# Redesigning a minibinder against a fungal C15 peptidase

The target is a pyroglutamyl peptidase I-like protein (peptidase C15) from leotiomyceta, possibly a single domain of it.

Target sequence: MAQFMRFWPFLTPCKLPFLNRQCPLASERGMLREKEYQVVVTACAPFKENERNPTQDVKLKLPDRIEREGHIPINITKYHNDLRNVITDMDIIPKLWSGEKKVYDPGCEQGQKLYIDAMLHLGMNFSDVWQVEKQARRDGYDWVGDDGVPLPKHNGSKGRRWEGLPEVLKPVFDVEHVVKKLHKELPNTPTQTSTDAGLMYCEFIFYTSLATLFRAKEIPRVLFLHHAGKKTTKQDIEEGAEVAVSVICSMIDQLESLHSALLQHNETHEGHL

The starting design, a 75-residue minibinder: MSDDIEELEDELQALLLEAFQAVIASGDIEKVGKELMIFIDRFLSDDDMTEEELEEAIDLLREFVEVFEEENKKR

This is the structural model for those sequences.
């Protein structure tokens, strides 16, 4: 039942480092996620008074698949609905992480599931710089969603949705390294890290996704990329898609390195003592 | 399980995820990841942990995180 135990076998009650199933995917390599990583990309709806949120166009511009020589291919699933309604998005984000294919395609058979290796949320800021977010805050929202529902200001109190969760949640990724690679690959594209996602709808989405993984005891394998909101031309959309592709590749590469390091430890544990 | 135990488990979870982040950000993922796994094997139980065991694990893991986060800033 607890799917998170496939990724944290050494945190379960029965965990010893040298069990062959320390990483269920690795121990079943003939049944490995079948030769591709699964990445989900979401985008945000326009603000009511903005006629356009470029992230929908960026999402549509992304390739359906990234193939790199010598790498496992990456499949990109572009979630079809916009994220923007407080209550609806709090319900949808956990469903996206569940991997139930009905969430992505209502015509699919009941019970079909796919493991989601990583998720990238796209939103717009109000500047001419792309930002990769390093964290999201639980509390302090002072905004009303498009559905007229205020974003909750206090979410950690008793009886609230995020009772007891950390005031700040962070993704597992080294965001500084993600941006360092962006500077190398796209030297003319202004990108930076950020610790302030704005305490509006975008940060709410990011925290909700991080909190979902925290409660599930899963690696927080999600990032939020702010598209430079002032950059709305067709060329800017193409540039935003290039940024997103680089971020996705960095996310997968970092996850591969982490998993490889953990597997190597389990193979050599007996020699350690 | 008491509210105190649950709060400690959540804190341990948060620190463990910070530790994985510190591993990824290190200049030597294999070495730092191995040190984290040694900690996990030694101080984290596969059964329910007592409040005292959780407090000890939290203190040690916080030190691990602080050391390697500081080292990562120097890179």
């Amino acid at each position: 039942m607890a799917q998170f135990m496939r990724f944290w076998p050494f945190l379960t009650p029965c965990k010893l480092p040298f069990l062959n199933r320390q990483c269920p995917l690795a121990s079943e390599r003939g049944m490995l996620r079948e030769k591709e990583y699964q990445v989900v990309v979401t985008a945000c709806a326009p603000f009511k008074e903005n006629e356009r949120n470029p992230t929908q166009d960026v999402k549509l511009k992304l390739p359906d698949r990234i193939e790199r020589e010598g790498h496992i291919p990456i499949n990109i699933t572009k979630y079809h609905n916009d994220l923007r309604n407080v209550i609806t998005d709090m319900d949808i984000i956990p469903k996206l992480w569940s991997g139930e294919k009905k969430v992505y395609d209502p015509g699919c058979e009941q019970g079909q599931k796919l493991y989601i290796d990583a998720m990238l949320h796209l939103g717009m800021n109000f500047s001419d710089v792309w930002q990769v977010e390093k964290q999201a805050r639980r509390d302090g929202y002072d905004w009303v969603g498009d559905d007229g529902v205020p974003l909750p200001k206090h979410n950690g109190s008793k009886g609230r949705r995020w009772e007891g969760l950390p005031e700040v949640l962070k993704p597992v990724f080294d965001v500084e390294h993600v941006v360092k690679k962006l500077h190398k690959e796209l030297p003319n594209t202004p990108t930076q890290t950020s610790t302030d996602a704005g305490l509006m709808y975008c940060e709410f989405i990011f925290y909700t996704s991080l909190a979902t993984l925290f409660r599930a005891k899963e690696i927080p394998r999600v990032l939020f990329l702010h598209h430079a909101g002032k950059k709305t031309t067709k060329q800017d959309i193409e540039e935003g898609a290039e940024v997103a592709v680089s971020v996705i590749c960095s996310m997968i590469d970092q996850l591969e390195s982490l998993h490889s390091a953990l597997l190597q430890h389990n193979e050599t544990h007996e020699g350690h003592l | 399980m008491s509210d105190d135990i649950e709060e400690l488990e959540d804190e341990l979870q948060a620190l463990l995820l910070e530790a994985f982040q510190a591993v990824i950000a290190s200049g030597d993922i294999e070495k730092v990841g191995k040190e984290l796994m040694i900690f996990i094997d030694r101080f984290l139980s596969d059964d329910d942990m007592t409040e005292e065991e959780l407090e000890e694990a939290i203190d040690l893991l916080r030190e691990f995180v602080e050391v390697f986060e500081e080292e990562n800033k120097k890179r």

The binder's first helix runs along the target's W8, P171–D174, F214–P220 and Q254–L262. Its second helix meets the target's helical stretch from S257 to H265, and a loop reaches P13 and C14. All structures and outcomes here are predictions, with no measured affinity behind them.

Each round makes changes to the incumbent, the best design so far. Changed residues always belong to the binder, and the residues they contact belong to the target.

## Round 1

Problem: F20, in helix 1, rests against W8, L258 and L262, while loop residue D46 touches P13 and C14. How does F20R/D46F fare?

Solution: It ranks worse, and no reliable pose emerges. A charged arginine probably suits that hydrophobic patch poorly, though D46F may share the blame.

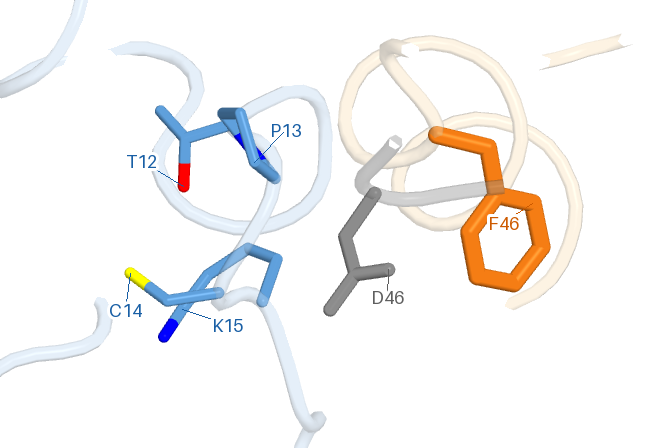
D46F, laid onto the earlier pose near target P13 and C14, with the old side chain gray, the new one orange and target residues blue. Dashes in these pictures mark polar contacts in a single prediction; some don't hold up in repeat predictions, and the text doesn't count them.

## Round 2

Problem: A25, in helix 1, lies against D174. D41, in helix 2, hydrogen-bonds to H265 and H269. What follows from A25N/D41V?

Solution: The variant ranks worse and cannot be placed with confidence. Valine cannot make aspartate's hydrogen bonds, a plausible cost that is not separated from A25N.

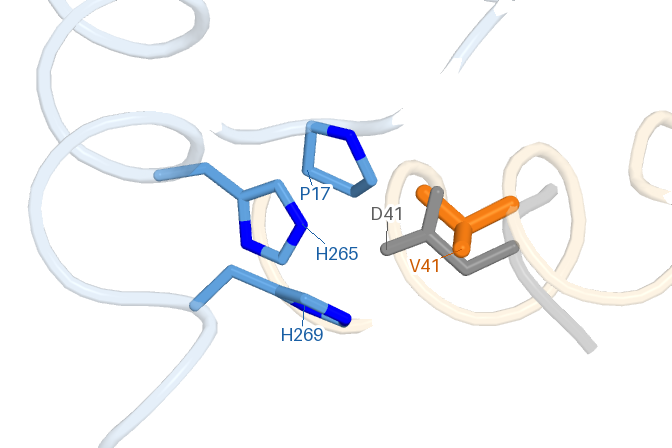
D41V, laid onto the earlier pose near target H265 and H269.

## Round 3

Problem: L44, in a loop, has no consistent contact with the target. What does L44Y do?

Solution: The ranking is about the same, so the incumbent stays. The pose moves and tyrosine only grazes F4, apparently too little to matter.

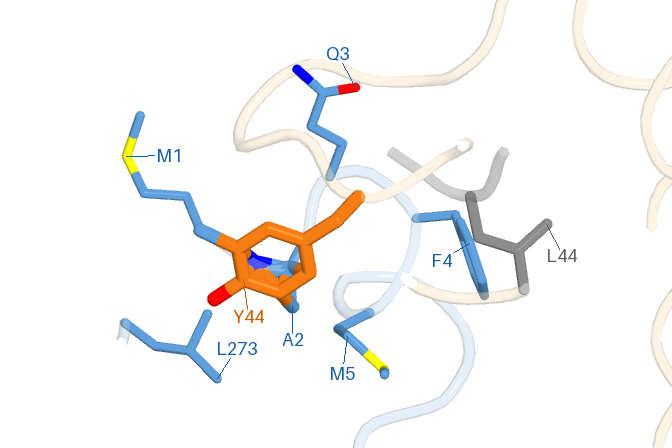
L44Y near target F4 and M5, with the old binder laid onto the new pose.

## Round 4

Problem: Q21, in helix 1, hydrogen-bonds to the backbone of P171 and leans on V172. How does Q21V compare?

Solution: This single change ranks worse, leaving the binding mode uncertain. Valine is short and nonpolar, so the likely loss is the amide that reaches the target's exposed backbone.

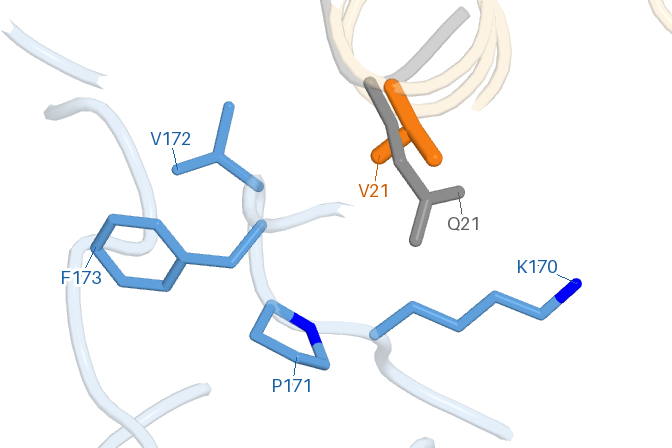
Q21V beside target P171 and V172.

## Round 5

Problem: In helix 1, Q13 contacts F214 and K217, and A14 also touches F214. Where does Q13N/A14D land?

Solution: It ranks worse, without a dependable pose. Asparagine shortens the reach and aspartate puts charge beside an aromatic ring; either could be responsible.

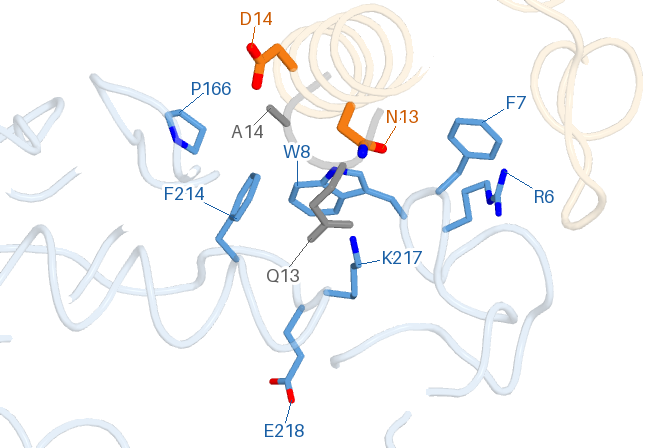
Q13N/A14D near target F214 and K217.

## Round 6

Problem: A25 sits against D174, and D46 against P13 and C14. What happens with A25Q/D46S?

Solution: The ranking is essentially unchanged, and neither change is kept. In a shifted pose, Q25 still touches D174 and hydrogen-bonds to the F173 backbone, S46 brushes M5, and binder V23 settles on L258. Gains and losses may cancel.

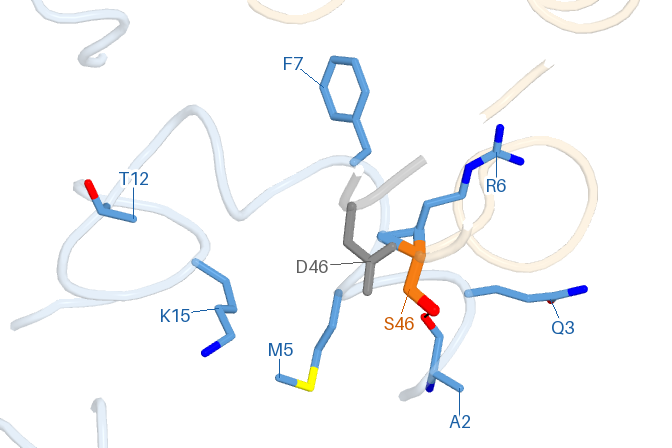
D46S near target M5, T12 and K15.

## Round 7

Problem: V23, in helix 1, only skims L258, and I38, in helix 2, only skims H265. What is the effect of V23W/I38G?

Solution: The pair ranks worse and yields no trustworthy pose. Such faint contacts explain little. Tryptophan may crowd the interface, or glycine may destabilize its helix.

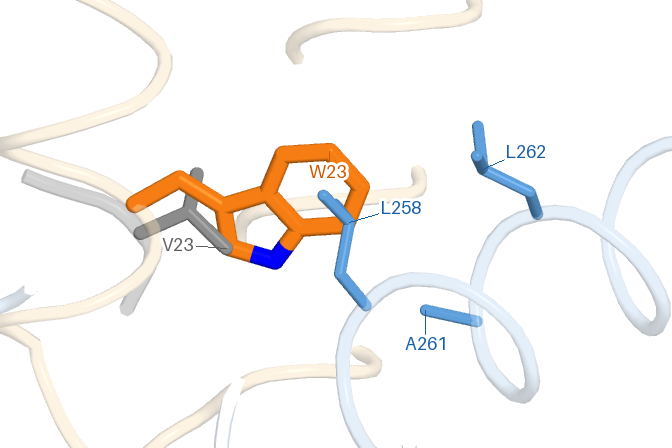
V23W near target L258, A261 and L262.

## Round 8

Problem: Q21 bonds to the P171 backbone and touches V172, while K34, in helix 2, lightly contacts H265 and T268. How does Q21Y/K34Q do?

Solution: Again the result ranks worse, with the pose unresolved. K34Q may contribute, but together with round 4 this suggests that glutamine's flexible amide is hard to replace.

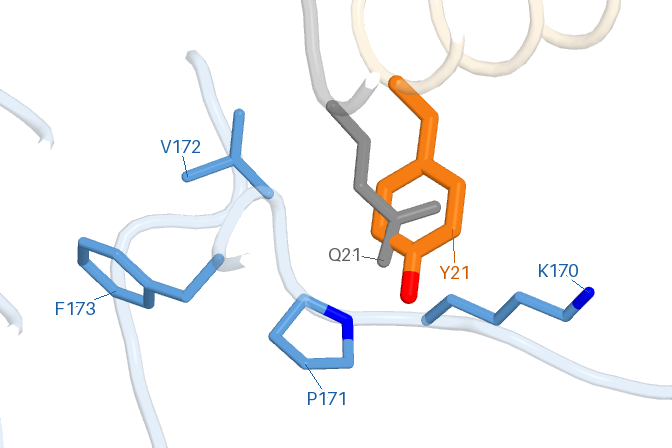
Q21Y beside target K170, P171 and V172.

## Round 9

Problem: In helix 1, L17 contacts W8 and P220, and F20 contacts W8, L258 and L262. What comes of L17T/F20M?

Solution: It ranks far better and becomes the incumbent. The binder repositions: T17 keeps P220, M20 lies on I219 and L258, and both leave W8. Binder V23 now rests on L258, while A14 loosens from F214. A smaller residue and a flexible hydrophobic one may let the helix seat better, though neither can be credited alone. Unlike the arginine of round 1, methionine keeps position 20 nonpolar.

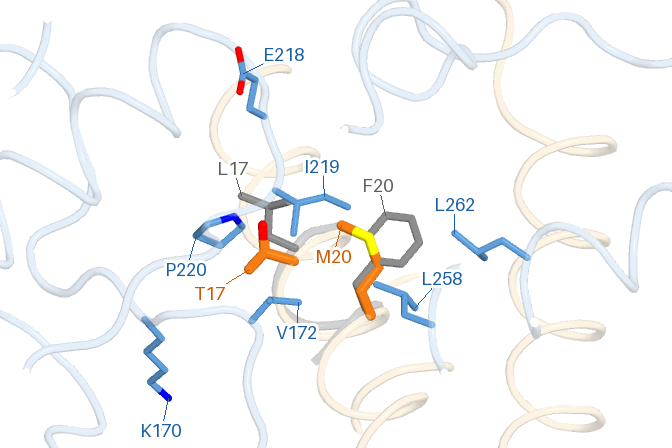
L17T/F20M near target I219, P220 and L258.

## Round 10

Problem: In the new incumbent, D41 hydrogen-bonds to H265 and D46 touches R6. How does D41L/D46T rank?

Solution: It ranks far worse, and no convincing pose remains. Two negative charges disappear together, and leucine cannot bond to the histidine, which may account for the drop.

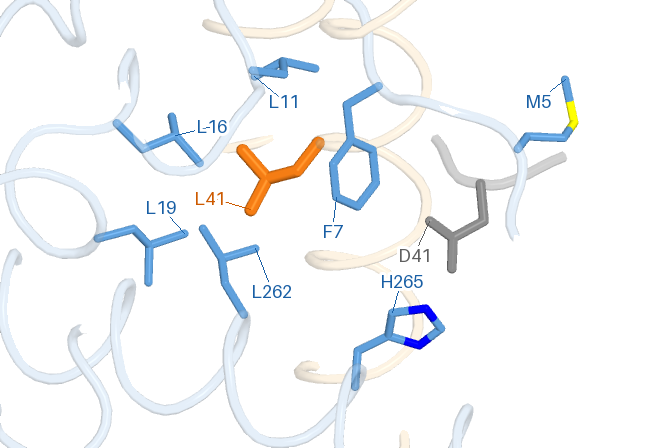
D41L, laid onto the earlier pose near target F7, L262 and H265.

## Round 11

Problem: D41 still holds its hydrogen bond to H265. What does D41F do on its own?

Solution: This too ranks far worse, with no settled placement. Position 41 is now isolated. Valine, leucine and phenylalanine all appear in losing variants, suggesting that H265 needs a polar partner here.

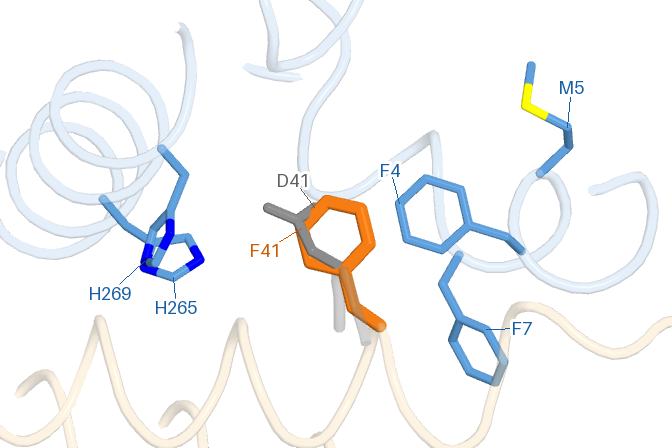
D41F near target F7, H265 and H269.

## Round 12

Problem: E30, in helix 2, lies against Q264 and hydrogen-bonds to it. Does E30Y alter the ranking?

Solution: It comes out about level and is not kept. As the pose adjusts, tyrosine bonds to S260 and covers S260, A261 and Q264, while binder L16 meets W8. One hydrogen bond seems simply to replace another, and the added contact brings no evident gain.

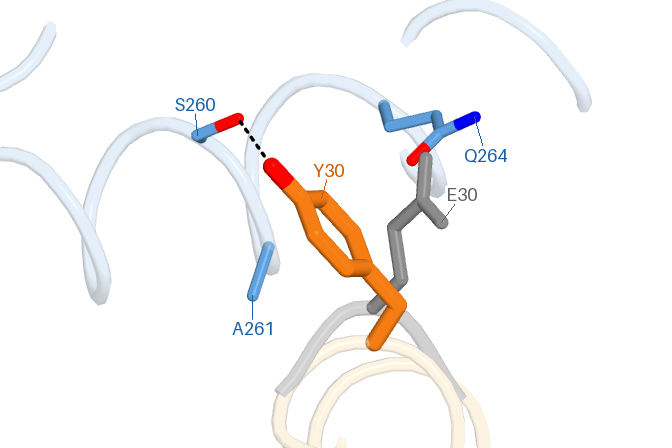
E30Y beside target S260, A261 and Q264.

## Round 13

Problem: Q13 lies against F214 and K217, whereas loop residue S45 has no lasting target contact. What about Q13G/S45D?

Solution: The variant ranks worse. The pose shifts, and neither new residue holds a contact. Lost packing at position 13 is the likelier cause, consistent with the shorter asparagine of round 5, although neither round isolates it.

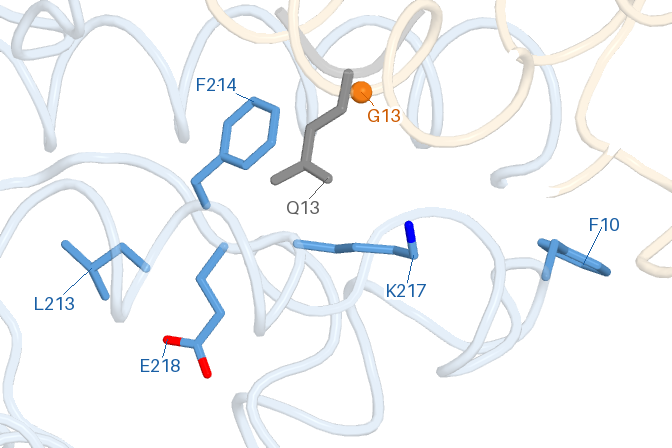
Q13G near target F214 and K217.

## Round 14

Problem: A14 now barely reaches F214, and M37, in helix 2, contacts F7, L262 and H265. How does A14M/M37R compare?

Solution: It ranks better, and both changes are carried forward. M14 spans P166 and F214, while R37 hydrogen-bonds to the A261 backbone and lies along L262 and Q264. With the accompanying shift, binder L36 gains L262, Q13 loses K217 and E30 stops packing on Q264. Methionine plausibly suits a nonpolar spot that the aspartate of round 5 would not, but arginine's bond could matter as much.

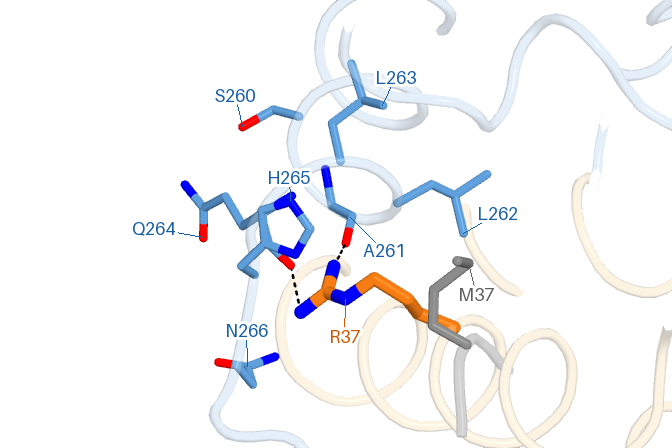
M37R near target A261, L262 and Q264.

## Round 15

Problem: D10, in helix 1, rests on F214. What results from D10N?

Solution: The design ranks better and takes over as incumbent. N10 keeps F214 and adds a hydrogen bond to the G164 backbone. The pose shifts, with binder Q13 regaining K217 and Q21 reaching F173. Unlike aspartate, asparagine can donate to a backbone carbonyl and brings no charge to the aromatic ring, which probably explains the gain.

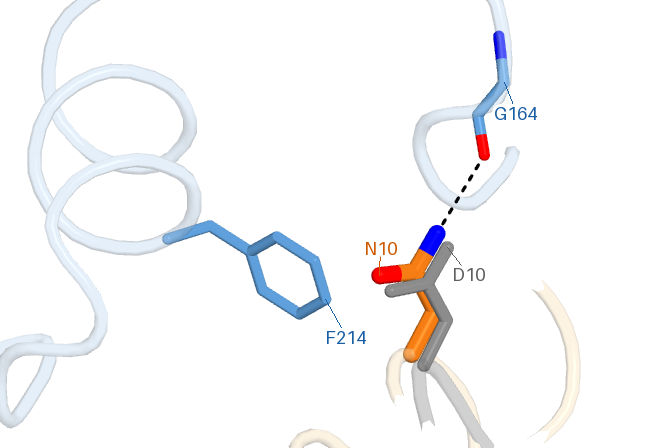
D10N beside target G164 and F214.

## What this target wants

The best design carries D10N/A14M/L17T/F20M/M37R. It ranks far better than the start, and its predicted interface is confident.

Final sequence: MSDDIEELENELQMLLTEAMQAVIASGDIEKVGKELRIFIDRFLSDDDMTEEELEEAIDLLREFVEVFEEENKKR

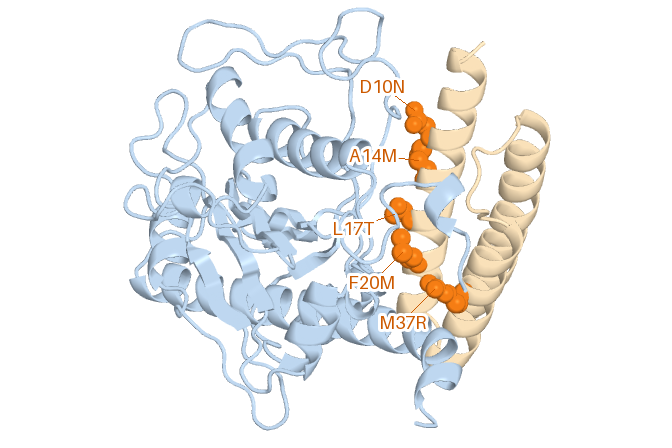
The final complex, with the target pale blue, the binder pale orange and side chains that differ from the start as orange spheres.

The predictions favor an interface carried mainly by the binder's first helix. Around the target's F214, they favor neutral side chains with enough reach: N10 and Q13 bond to the backbones of G164 and F214, and M14 covers P166. Further along, small T17 meets P220, and flexible, hydrophobic M20 lies among F18, V172, I219 and L258, supported by V23 and I24 on L258. Q21 supplies an amide for the backbones of P171 and F173, and A25 touches D174.

In helix 2, I29 meets the target's S257, while L36 and R37 rest on L262. The predictions also favor keeping D41, although it is not among the final model's main contacts.

The clearest things to avoid are a hydrophobic residue at binder position 41 and the loss of Q21. Paired changes also caution against shortening Q13 or putting charge at 14 or 20. Tyrosine at 30 or 44 offers no predicted benefit.